# Mutating a nanobody against an archaeal peptidase-domain protein

The target is a Peptidase S24/S26A/S26B/S26C domain-containing protein from a Candidatus Pacearchaeota archaeon.

Target sequence: MKDLLIKISRLILEMFGEVVVDEYKPTVDIPSPRDIVPNENIAYNKAKKTITIKGIRGDIWLTTVSDTNSMDPVMDYGHTCILTSDFNHEDLVIGSVVVYWNGERDIIHRITDIGDDDEGRFYILKGDNNSQPDNYIVRDWHIHWLLLGVIY

Starting nanobody, numbered sequentially along the chain: QVQLVESGGGSVQPGGSLRLSCVVSGYTFGEFPMGWFRQVPGKGLEWVSGINLRFGNTYYADSVKGRFTISQDNAKNTVYLQMNSLKPEDTAMYYCAADRPRDRSGKGRSYWGKGTQVTVSS

Predicted complex (target, then binder):
């Protein structure tokens, strides 16, 4: 009886174009990146099959992910990242994905903590698939790029 | 031996302009990202601007965006900070630096200049 009612409810919701998650308990809100590019600045030209993103000031960097596993499953080898160099520090929140200079190479990871110490604001970065945060105290001036999106 | 030497500081009225220079010696120019920092006596260091010398990308603290411009001249091993529309709150000692994140062991080389004073007063 209960299983049949659940199936009927799901079918009704799907008839209205809803994707039904089979979980009725609330989940904890997990931090995610801020919305940076307004939707009106993203356009699709059906005749040309092109997508245009407008209104980004500063440089855009399209690069492919060369590091494996550290940002699985969202980013992996061969995926294209859309990066911007023109962002305000208020756009950097827990959940933002950034490229920072670690002193030897550029690292693309997620901000998992933001704090203040005697020297000012700092960020803790972590690869999504890593067991531990990166072993660096990262400052505003170490962060060079902000992730806008990923293309598979 | 790496040296960073700032110059171009001075006194100016509000709304005025100054250009700071940072000459790099004893190291291959372009190997590290570089930046400008400032300090008011009795207060902590504040990051002002940065540049990735390899790609030419520039970065600014929110308080100076639209007023300050960082640039490079690779032939002279020099980084500049053009400061326009100066305000009294821009008064500080200005330092150029090649700063990298510290790890837990404190390893990592960071290079700092001795600073140049900027004073904005009527």
């Amino acid at each position: 009886m209960k299983d049949l009612l659940i199936k009927i409810s799901r079918l009704i919701l799907e008839m209205f174009g809803e994707v039904v998650v089979d979980e009725y308990k609330p989940t904890v809100d997990i931090p995610s990146p801020r919305d940076i590019v307004p939707n009106e600045n993203i356009a699709y030209n059906k005749a040309k099959k092109t997508i245009t993103i407008k209104g980004i000031r500063g440089d855009i960097w399209l690069t492919t992910v060369s590091d494996t596993n550290s940002m699985d499953p969202v980013m992996d080898y061969g995926h294209t990242c859309i990066l911007t160099s023109d962002f305000n520090h208020e756009d950097l929140v827990i959940g933002s994905v950034v490229v920072y200079w670690n002193g030897e190479r550029d690292i693309i990871h997620r901000i998992t903590d933001i704090g203040d110490d005697d020297e000012g604001r700092f960020y803790i970065l972590k690869g999504d698939n890593n067991s531990q945060p990166d072993n660096y105290i990262v400052r505003d001036w170490h962060i060079h790029w902000l992730l806008l999106g990923v293309i598979y | 031996q790496v040296q960073l030497v700032e110059s171009g500081g001075g006194s100016v009225q509000p709304g005025g302009s100054l250009r700071l220079s940072c000459v790099v010696s004893g190291y291959t120019f372009g190997e590290f990202p570089m930046g400008w920092f400032r300090q008011v006596p009795g207060k902590g260091l504040e990051w002002v601007s940065g540049i990735n010398l390899r790609f030419g990308n520039t970065y600014y603290a929110d308080s100076v965006k639209g007023r300050f411009t960082i640039s490079q001249d690779n032939a002279k091993n020099t980084v500049y900070l053009q400061m326009n529309s100066l305000k009294p709150e821009d008064t500080a000692m200005y330092y150029c630096a090649a700063d990298r994140p510290r790890d837990r062991s404190g390893k990592g080389r960071s290079y700092w200049g001795k600073g140049t004073q900027v004073t904005v007063s009527s």

Every structure and every effect on binding described here comes from computation, not from experiment.

## Step 1. Asn52Leu/Asp103Thr

The starting nanobody is the first reference. Its Asn52, in CDR2, only grazes target His144, while its Asp103, in CDR3, rests against target Asn135. Replacing them with leucine and threonine is predicted to improve binding, and the double mutant becomes the reference.

Leu52 lies against target His144 and Trp145, and Thr103 meets target Tyr136 instead of Asn135. Nearby, binder Asn57 gains packing with target Asp59 and binder Pro101 with target Val138, while framework Trp47 leaves target Asp140. Leucine plausibly suits the aromatic rings better than a polar amide does, and threonine removes a negative charge near an acidic stretch of the target. Either mutation, or both, could account for the gain.

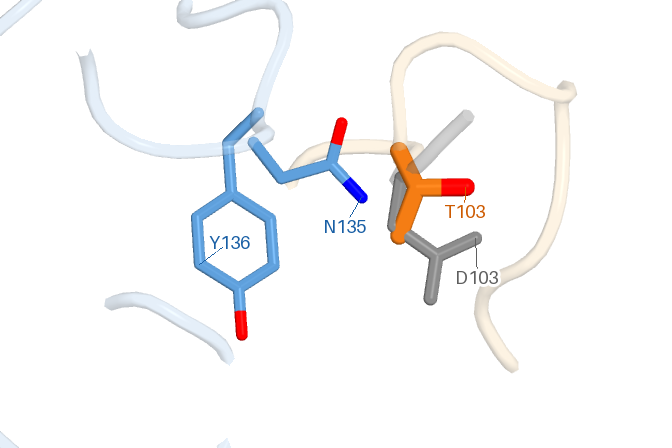
Asp103Thr beside target Asn135 and Tyr136, with the old side chain in gray, the new one in orange and target residues in blue. Throughout, dashed lines are the polar contacts of just the one model drawn; only those that persist from model to model count as bonds in the text.

## Step 2. Tyr59Thr/Pro101Leu

Binder Tyr59, in CDR2, contacts target Ser85 and His144 and hydrogen-bonds to the backbone of the latter. Binder Pro101, in CDR3, nestles among target Trp101, Asn102, Tyr136, Val138 and His142. With threonine and leucine in these places, the nanobody is predicted to bind far more weakly, so the reference stands.

Thr59 still touches His144 but loses the hydrogen bond and Ser85. Leu101 exchanges target Trp101 for target Tyr100. The whole nanobody shifts, separating its Phe32, Pro33 and Leu52 from target Trp101, His144 and Trp145, respectively. Threonine probably lacks the reach of tyrosine, and leucine the compact shape of proline, but their effects cannot be separated here.

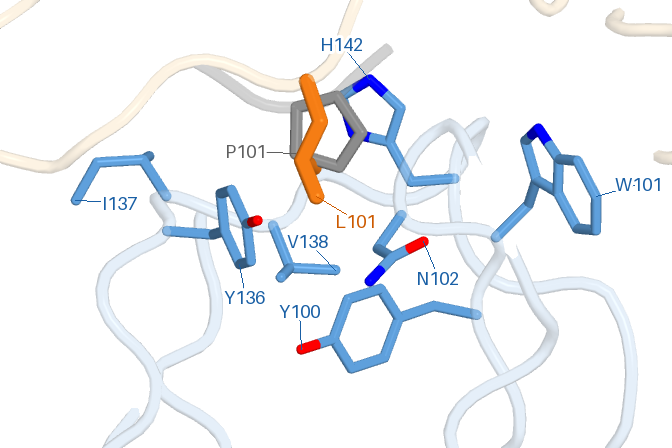
Pro101Leu with target Tyr100, Trp101, Asn102, Tyr136, Val138 and His142.

## Step 3. Phe32Tyr

In CDR1, binder Phe32 leans on target Trp101. Changing it to tyrosine, which adds only a hydroxyl group, is expected to reduce affinity, and the mutation is dropped.

Tyr32 has no lasting contact with the target, and a new contact between binder Arg104 and target Ile137 evidently does not compensate. The hydroxyl may be hard to accommodate where the ring meets the tryptophan, since burying a polar group without a partner is costly.

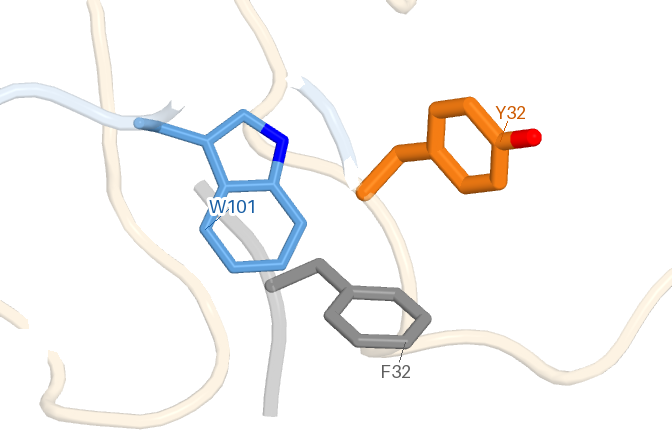
Phe32Tyr and target Trp101.

## Step 4. Ser110Gly

Binder Ser110 belongs to CDR3 and makes no persistent contact with the target. Its replacement by glycine is expected to enhance affinity, and this variant becomes the reference.

Gly110 does not engage the target either, but elsewhere in the loop Arg104 gains a hydrogen bond to the backbone of target Asp134. Glycine permits backbone angles that other residues disfavor, so it may let CDR3 settle more comfortably. Any such effect is indirect.

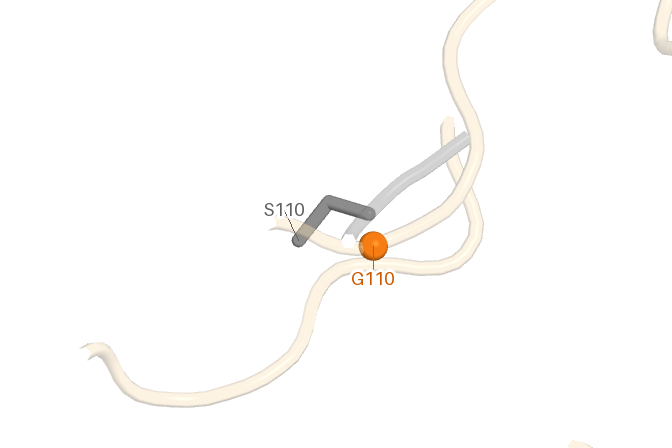
Ser110Gly, with no target residue near enough to be drawn.

## Step 5. Arg54Val/Arg104Phe

Binder Arg54, in CDR2, brushes target Trp61 and Asp106. Binder Arg104 hydrogen-bonds to the backbone of target Asp134, forms a backbone-to-backbone bond with Asn135 and lies along Ile137. Substituting valine and phenylalanine is predicted to impair binding, and the reference is retained.

Val54 is out of steady contact. Phe104 spreads over target Ile124, Asn135, Tyr136 and Ile137 and keeps a backbone bond to Asn135, but the bond to Asp134 is gone. Binder Asn57 also trades packing on target Asp59 for a hydrogen bond. The broader nonpolar contact may not repay the loss of a hydrogen-bond donor and two positive charges against an acidic target, though neither mutation is tested alone.

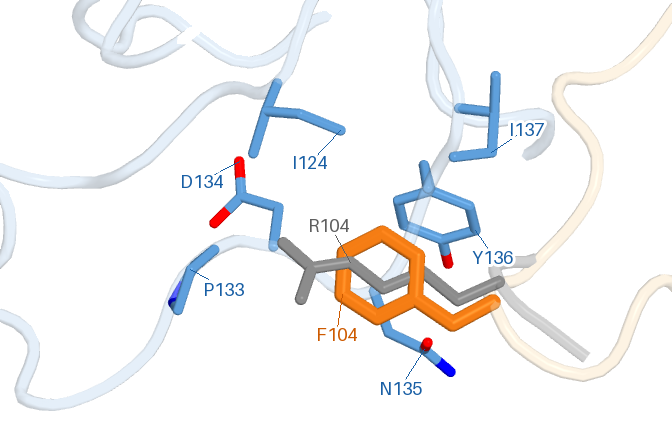
Arg104Phe beside target Ile124, Asp134, Asn135, Tyr136 and Ile137.

## Step 6. Leu52Ile/Asn57His

These CDR2 residues share a neighbor: Leu52 touches target His144 and Trp145, and Asn57 touches target Asp59 and Trp145. The variant with isoleucine and histidine is predicted to bind more weakly and is set aside.

Ile52 keeps His144 but loses Trp145. His57 preserves the contacts of asparagine and adds a hydrogen bond to target Asp59. The lost packing is a plausible cause, because isoleucine branches closer to the backbone than leucine and fills space differently. A cost from the larger histidine cannot be excluded.

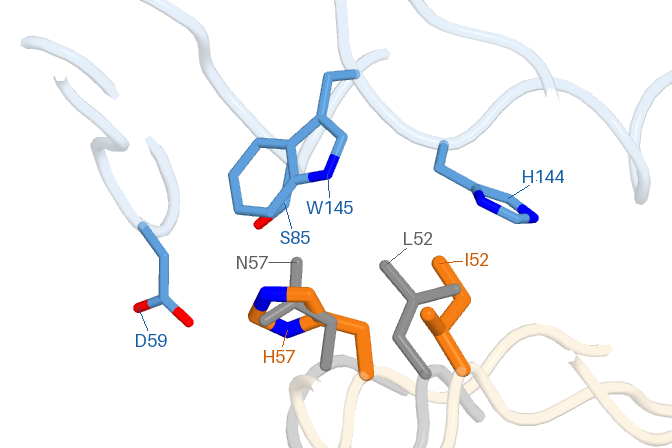
Leu52Ile and Asn57His with target Asp59, Ser85, His144 and Trp145.

## Step 7. Tyr59Thr/Pro101Gln

Threonine again replaces binder Tyr59, the partner of target Ser85 and His144. This time glutamine replaces binder Pro101 in its niche between target Trp101, Asn102, Tyr136, Val138 and His142. The pair is expected to reduce affinity sharply, and the reference is unchanged.

No reliable binding arrangement emerges, so new contacts cannot be assigned. A flexible, polar glutamine seems a poor match for a largely aromatic niche, but Tyr59Thr is present here as in step 2 and could contribute to both losses.

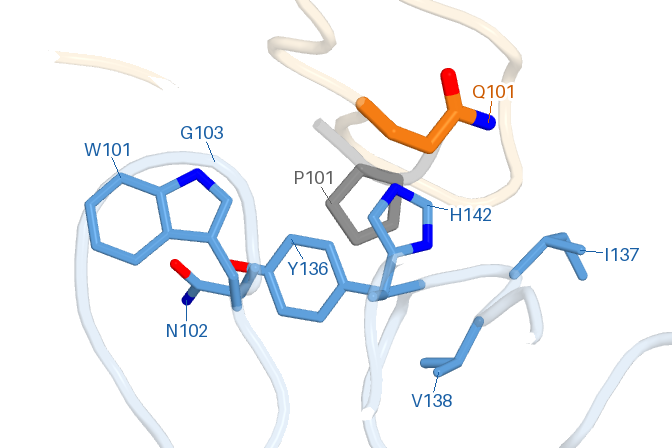
Pro101Gln with target Trp101, Asn102, Tyr136, Val138 and His142.

## Step 8. Arg102Gln/Arg104Lys

Binder Arg102 forms a salt bridge with target Glu119 and pairs its backbone with that of target Ile137. Binder Arg104 engages target Asp134, Asn135 and Ile137. With glutamine and lysine in their places, predicted affinity is essentially unchanged, and the reference is kept.

Gln102 loses the salt bridge but retains the backbone bond. Lys104 still hydrogen-bonds to the Asp134 backbone and rests against Asn135 and Ile137, although the backbone bond to Asn135 is absent. The salt bridge therefore appears dispensable in this combination, and lysine, also a long, positively charged donor, seems able to stand in for arginine.

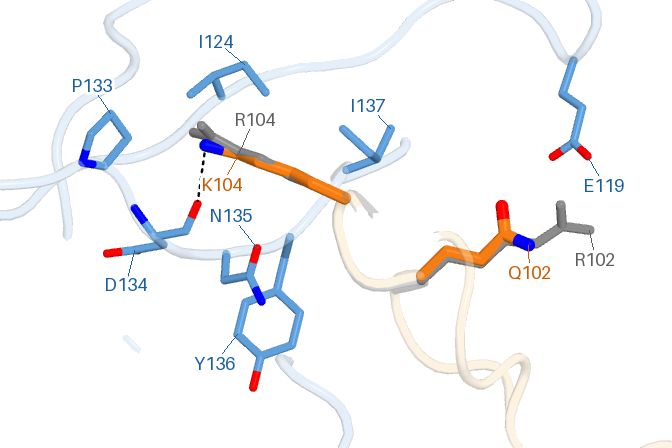
Arg102Gln and Arg104Lys with target Glu119, Asp134, Asn135 and Ile137.

## Step 9. Pro101Tyr

Binder Pro101, surrounded by target Trp101, Asn102, Tyr136, Val138 and His142, now changes alone, to tyrosine. This is predicted to impair binding severely, and the mutation is not kept.

The variant cannot be placed on the target with confidence. Aromatic neighbors might seem to invite another ring, but tyrosine is probably too large for the space, and it lacks the backbone restraint of proline. The result shows that this position is sensitive even with binder Tyr59 intact.

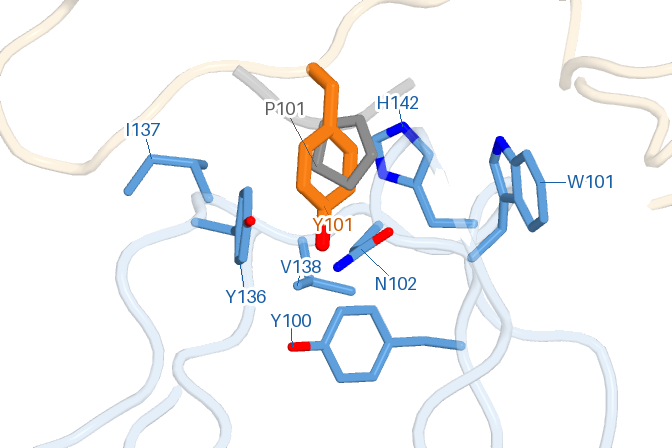
Pro101Tyr with target Trp101, Asn102, Tyr136, Val138 and His142.

## Step 10. Pro33Ile/Phe55Asn

Binder Pro33, in CDR1, sits against target Trp101 and His144, and binder Phe55, in CDR2, against target Trp61 and Trp145. With isoleucine and asparagine substituted, much weaker binding is predicted, so the reference stays.

Ile33 keeps target Trp101 but meets His142 in place of His144, and Asn55 holds no steady contact. Binder Phe32 comes away from target Trp101, Leu52 moves from Trp145 to Trp101, and Asn57 leaves target Asp59. New polar contacts, including a salt bridge from framework Lys65 to target Asp86, do not offset these changes. Removing a ring from beside two tryptophans and reshaping CDR1 could each disturb the aromatic packing.

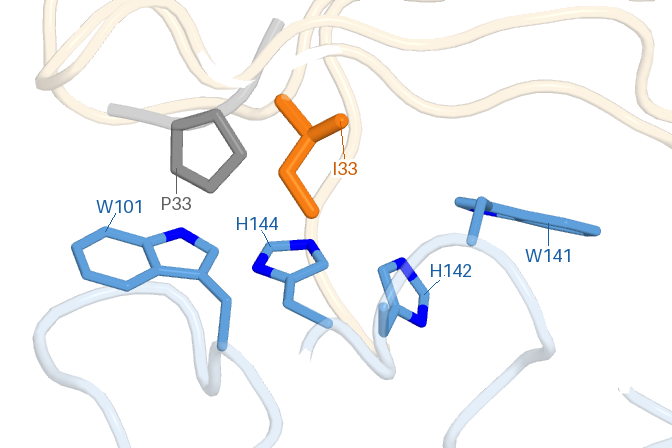
Pro33Ile with target Trp101, Trp141, His142 and His144.

## Step 11. Asp99His

Near the start of CDR3, binder Asp99 hydrogen-bonds to target Trp141 and His142. Histidine at this position is expected to reduce affinity greatly and is not adopted.

The prediction yields no dependable complex. A small carboxylate is well suited to accepting hydrogen bonds from the ring NH groups of tryptophan and histidine. An imidazole, though polar, is bulkier and usually neutral, and probably cannot reproduce that arrangement.

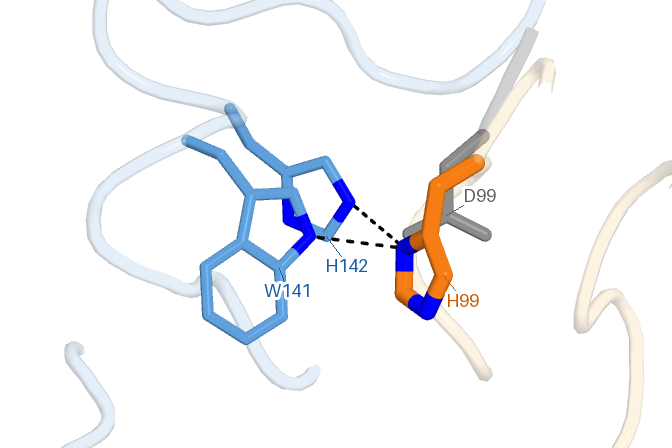
Asp99His with target Trp141 and His142.

## Step 12. Pro33Ala/Asn57Asp

Binder Pro33 contacts target Trp101 and His144, while binder Asn57 lies against target Asp59 and Trp145. Introducing alanine and aspartate is predicted to impair binding strongly, leaving the reference in place.

The nanobody adopts a different pose. Ala33 now touches target Trp141, and Asp57 has no stable partner. Framework Phe37 and Trp47 both lose Trp141, and binder Leu52 loses target His144. Aspartate may be repelled by target Asp59, while alanine, like isoleucine before it, lacks the rigid ring of proline. Either could help to dislodge the binder.

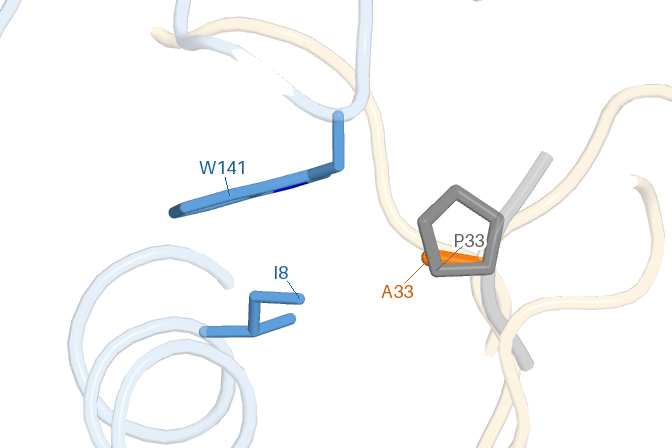
Pro33Ala with target Ile8 and Trp141, the old binder superimposed on the new pose.

## Step 13. Asn57Arg/Thr103Pro

Here arginine replaces binder Asn57, beside target Asp59 and Trp145, and proline replaces binder Thr103, which rests on target Tyr136. The variant is predicted to bind far more weakly and is discarded.

Arg57 forms no salt bridge with target Asp59. It instead hydrogen-bonds to target Ser85 and the His144 backbone, while binder Tyr59 loses its own bond to that backbone. Pro103 only skims target Asn135 and Tyr136. The long arginine may compete with Tyr59, and proline may constrain a stretch of CDR3 flanked by backbone bonds to the target. Their shares of the loss are unknown.

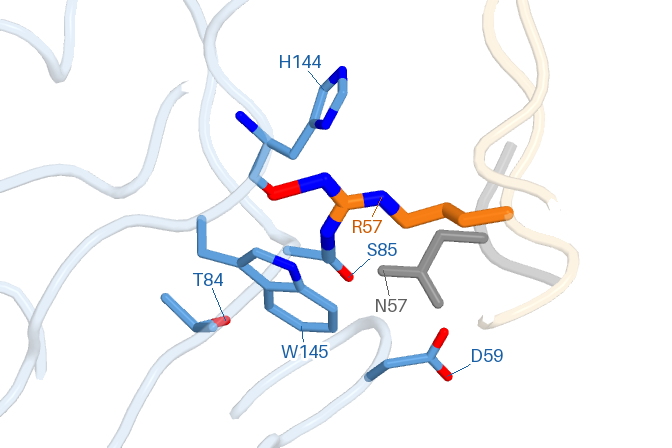
Asn57Arg with target Asp59, Ser85, His144 and Trp145.

## Step 14. Pro101Ala

Alanine now takes the place of binder Pro101 among target Trp101, Asn102, Tyr136, Val138 and His142. A large drop in affinity is expected, and the reference remains.

Ala101 keeps Tyr136, Val138 and His142, even adding a backbone hydrogen bond to the last, but no longer reaches target Trp101 or Asn102. Binder Asn57 also leaves target Asp59 and Trp145 for Ser85. Since a smaller residue fares poorly as well as the larger ones, excess bulk cannot be the whole explanation. Proline probably supplies both a matching shape and a fixed loop conformation.

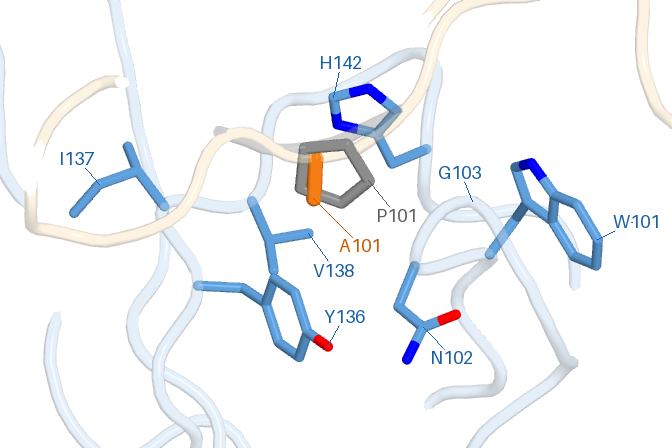
Pro101Ala with target Trp101, Asn102, Tyr136, Val138 and His142.

## Step 15. Asp99Phe

Binder Asp99, the hydrogen-bond partner of target Trp141 and His142, changes to phenylalanine. The mutation is predicted to impair binding severely and is not carried forward.

As with histidine, no trustworthy pose is obtained. The phenylalanine side chain cannot replace the hydrogen bonds and needs more room. Together, the two substitutions suggest that this site calls for a compact acceptor despite its aromatic surroundings.

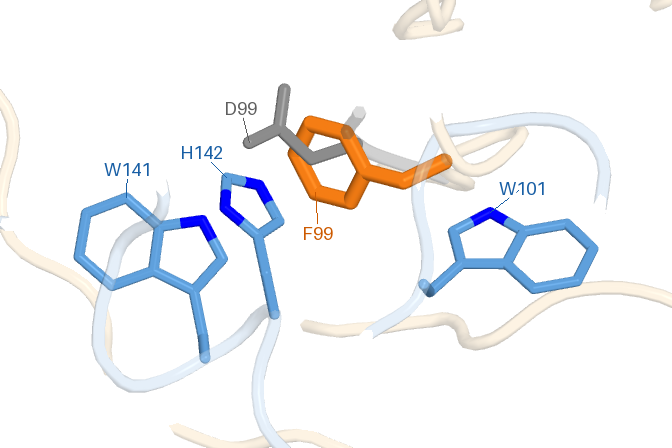
Asp99Phe with target Trp101, Trp141 and His142, the variant superimposed on the earlier design's pose.

## The resulting design

The best design is the reference established in step 4, Asn52Leu/Asp103Thr/Ser110Gly. It is predicted to bind much more tightly than the starting nanobody, with moderate confidence in the modelled interface.

Final sequence: QVQLVESGGGSVQPGGSLRLSCVVSGYTFGEFPMGWFRQVPGKGLEWVSGILLRFGNTYYADSVKGRFTISQDNAKNTVYLQMNSLKPEDTAMYYCAADRPRTRSGKGRGYWGKGTQVTVSS

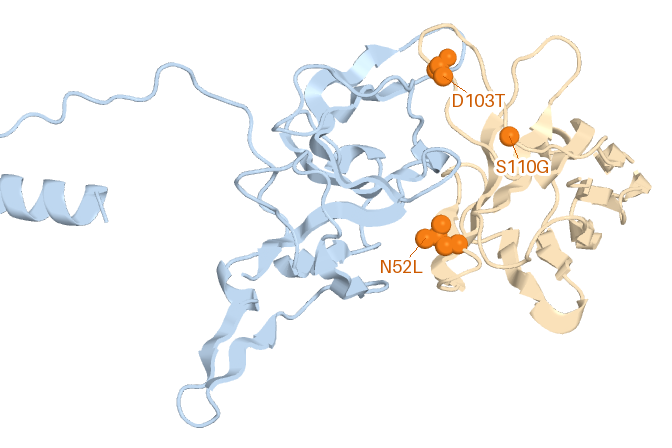
The final complex, with the target in pale blue, the binder in pale orange and side chains that differ from the start as orange spheres.

## What the predictions favor

The predictions favor close fit to the target's aromatic residues, anchored by CDR3. The clearest preferences are for binder Asp99, bonded to target Trp141 and His142, and binder Pro101, set among target Trp101, Tyr136, Val138 and His142. Rings at position 99 and both larger and smaller residues at 101 are strongly disfavored. Binder position 32 prefers phenylalanine to tyrosine against target Trp101.

Paired mutations give less direct support for keeping binder Pro33, Leu52, Phe55 and Tyr59 around target Trp61, Trp101, His144 and Trp145, with a small neutral residue at 57. Framework Phe37 and Trp47 cover target Trp141 but are never mutated.

Further along CDR3, the favored design has threonine at 103, a long positive hydrogen-bond donor at 104 and glycine at 110, away from the target. Position 102 appears to tolerate losing its salt bridge while its backbone stays paired with target Ile137. The changes to avoid are those that remove the prolines at 33 or 101, put a charge at 57, or give up aromatic packing, even when a new hydrogen bond appears in exchange.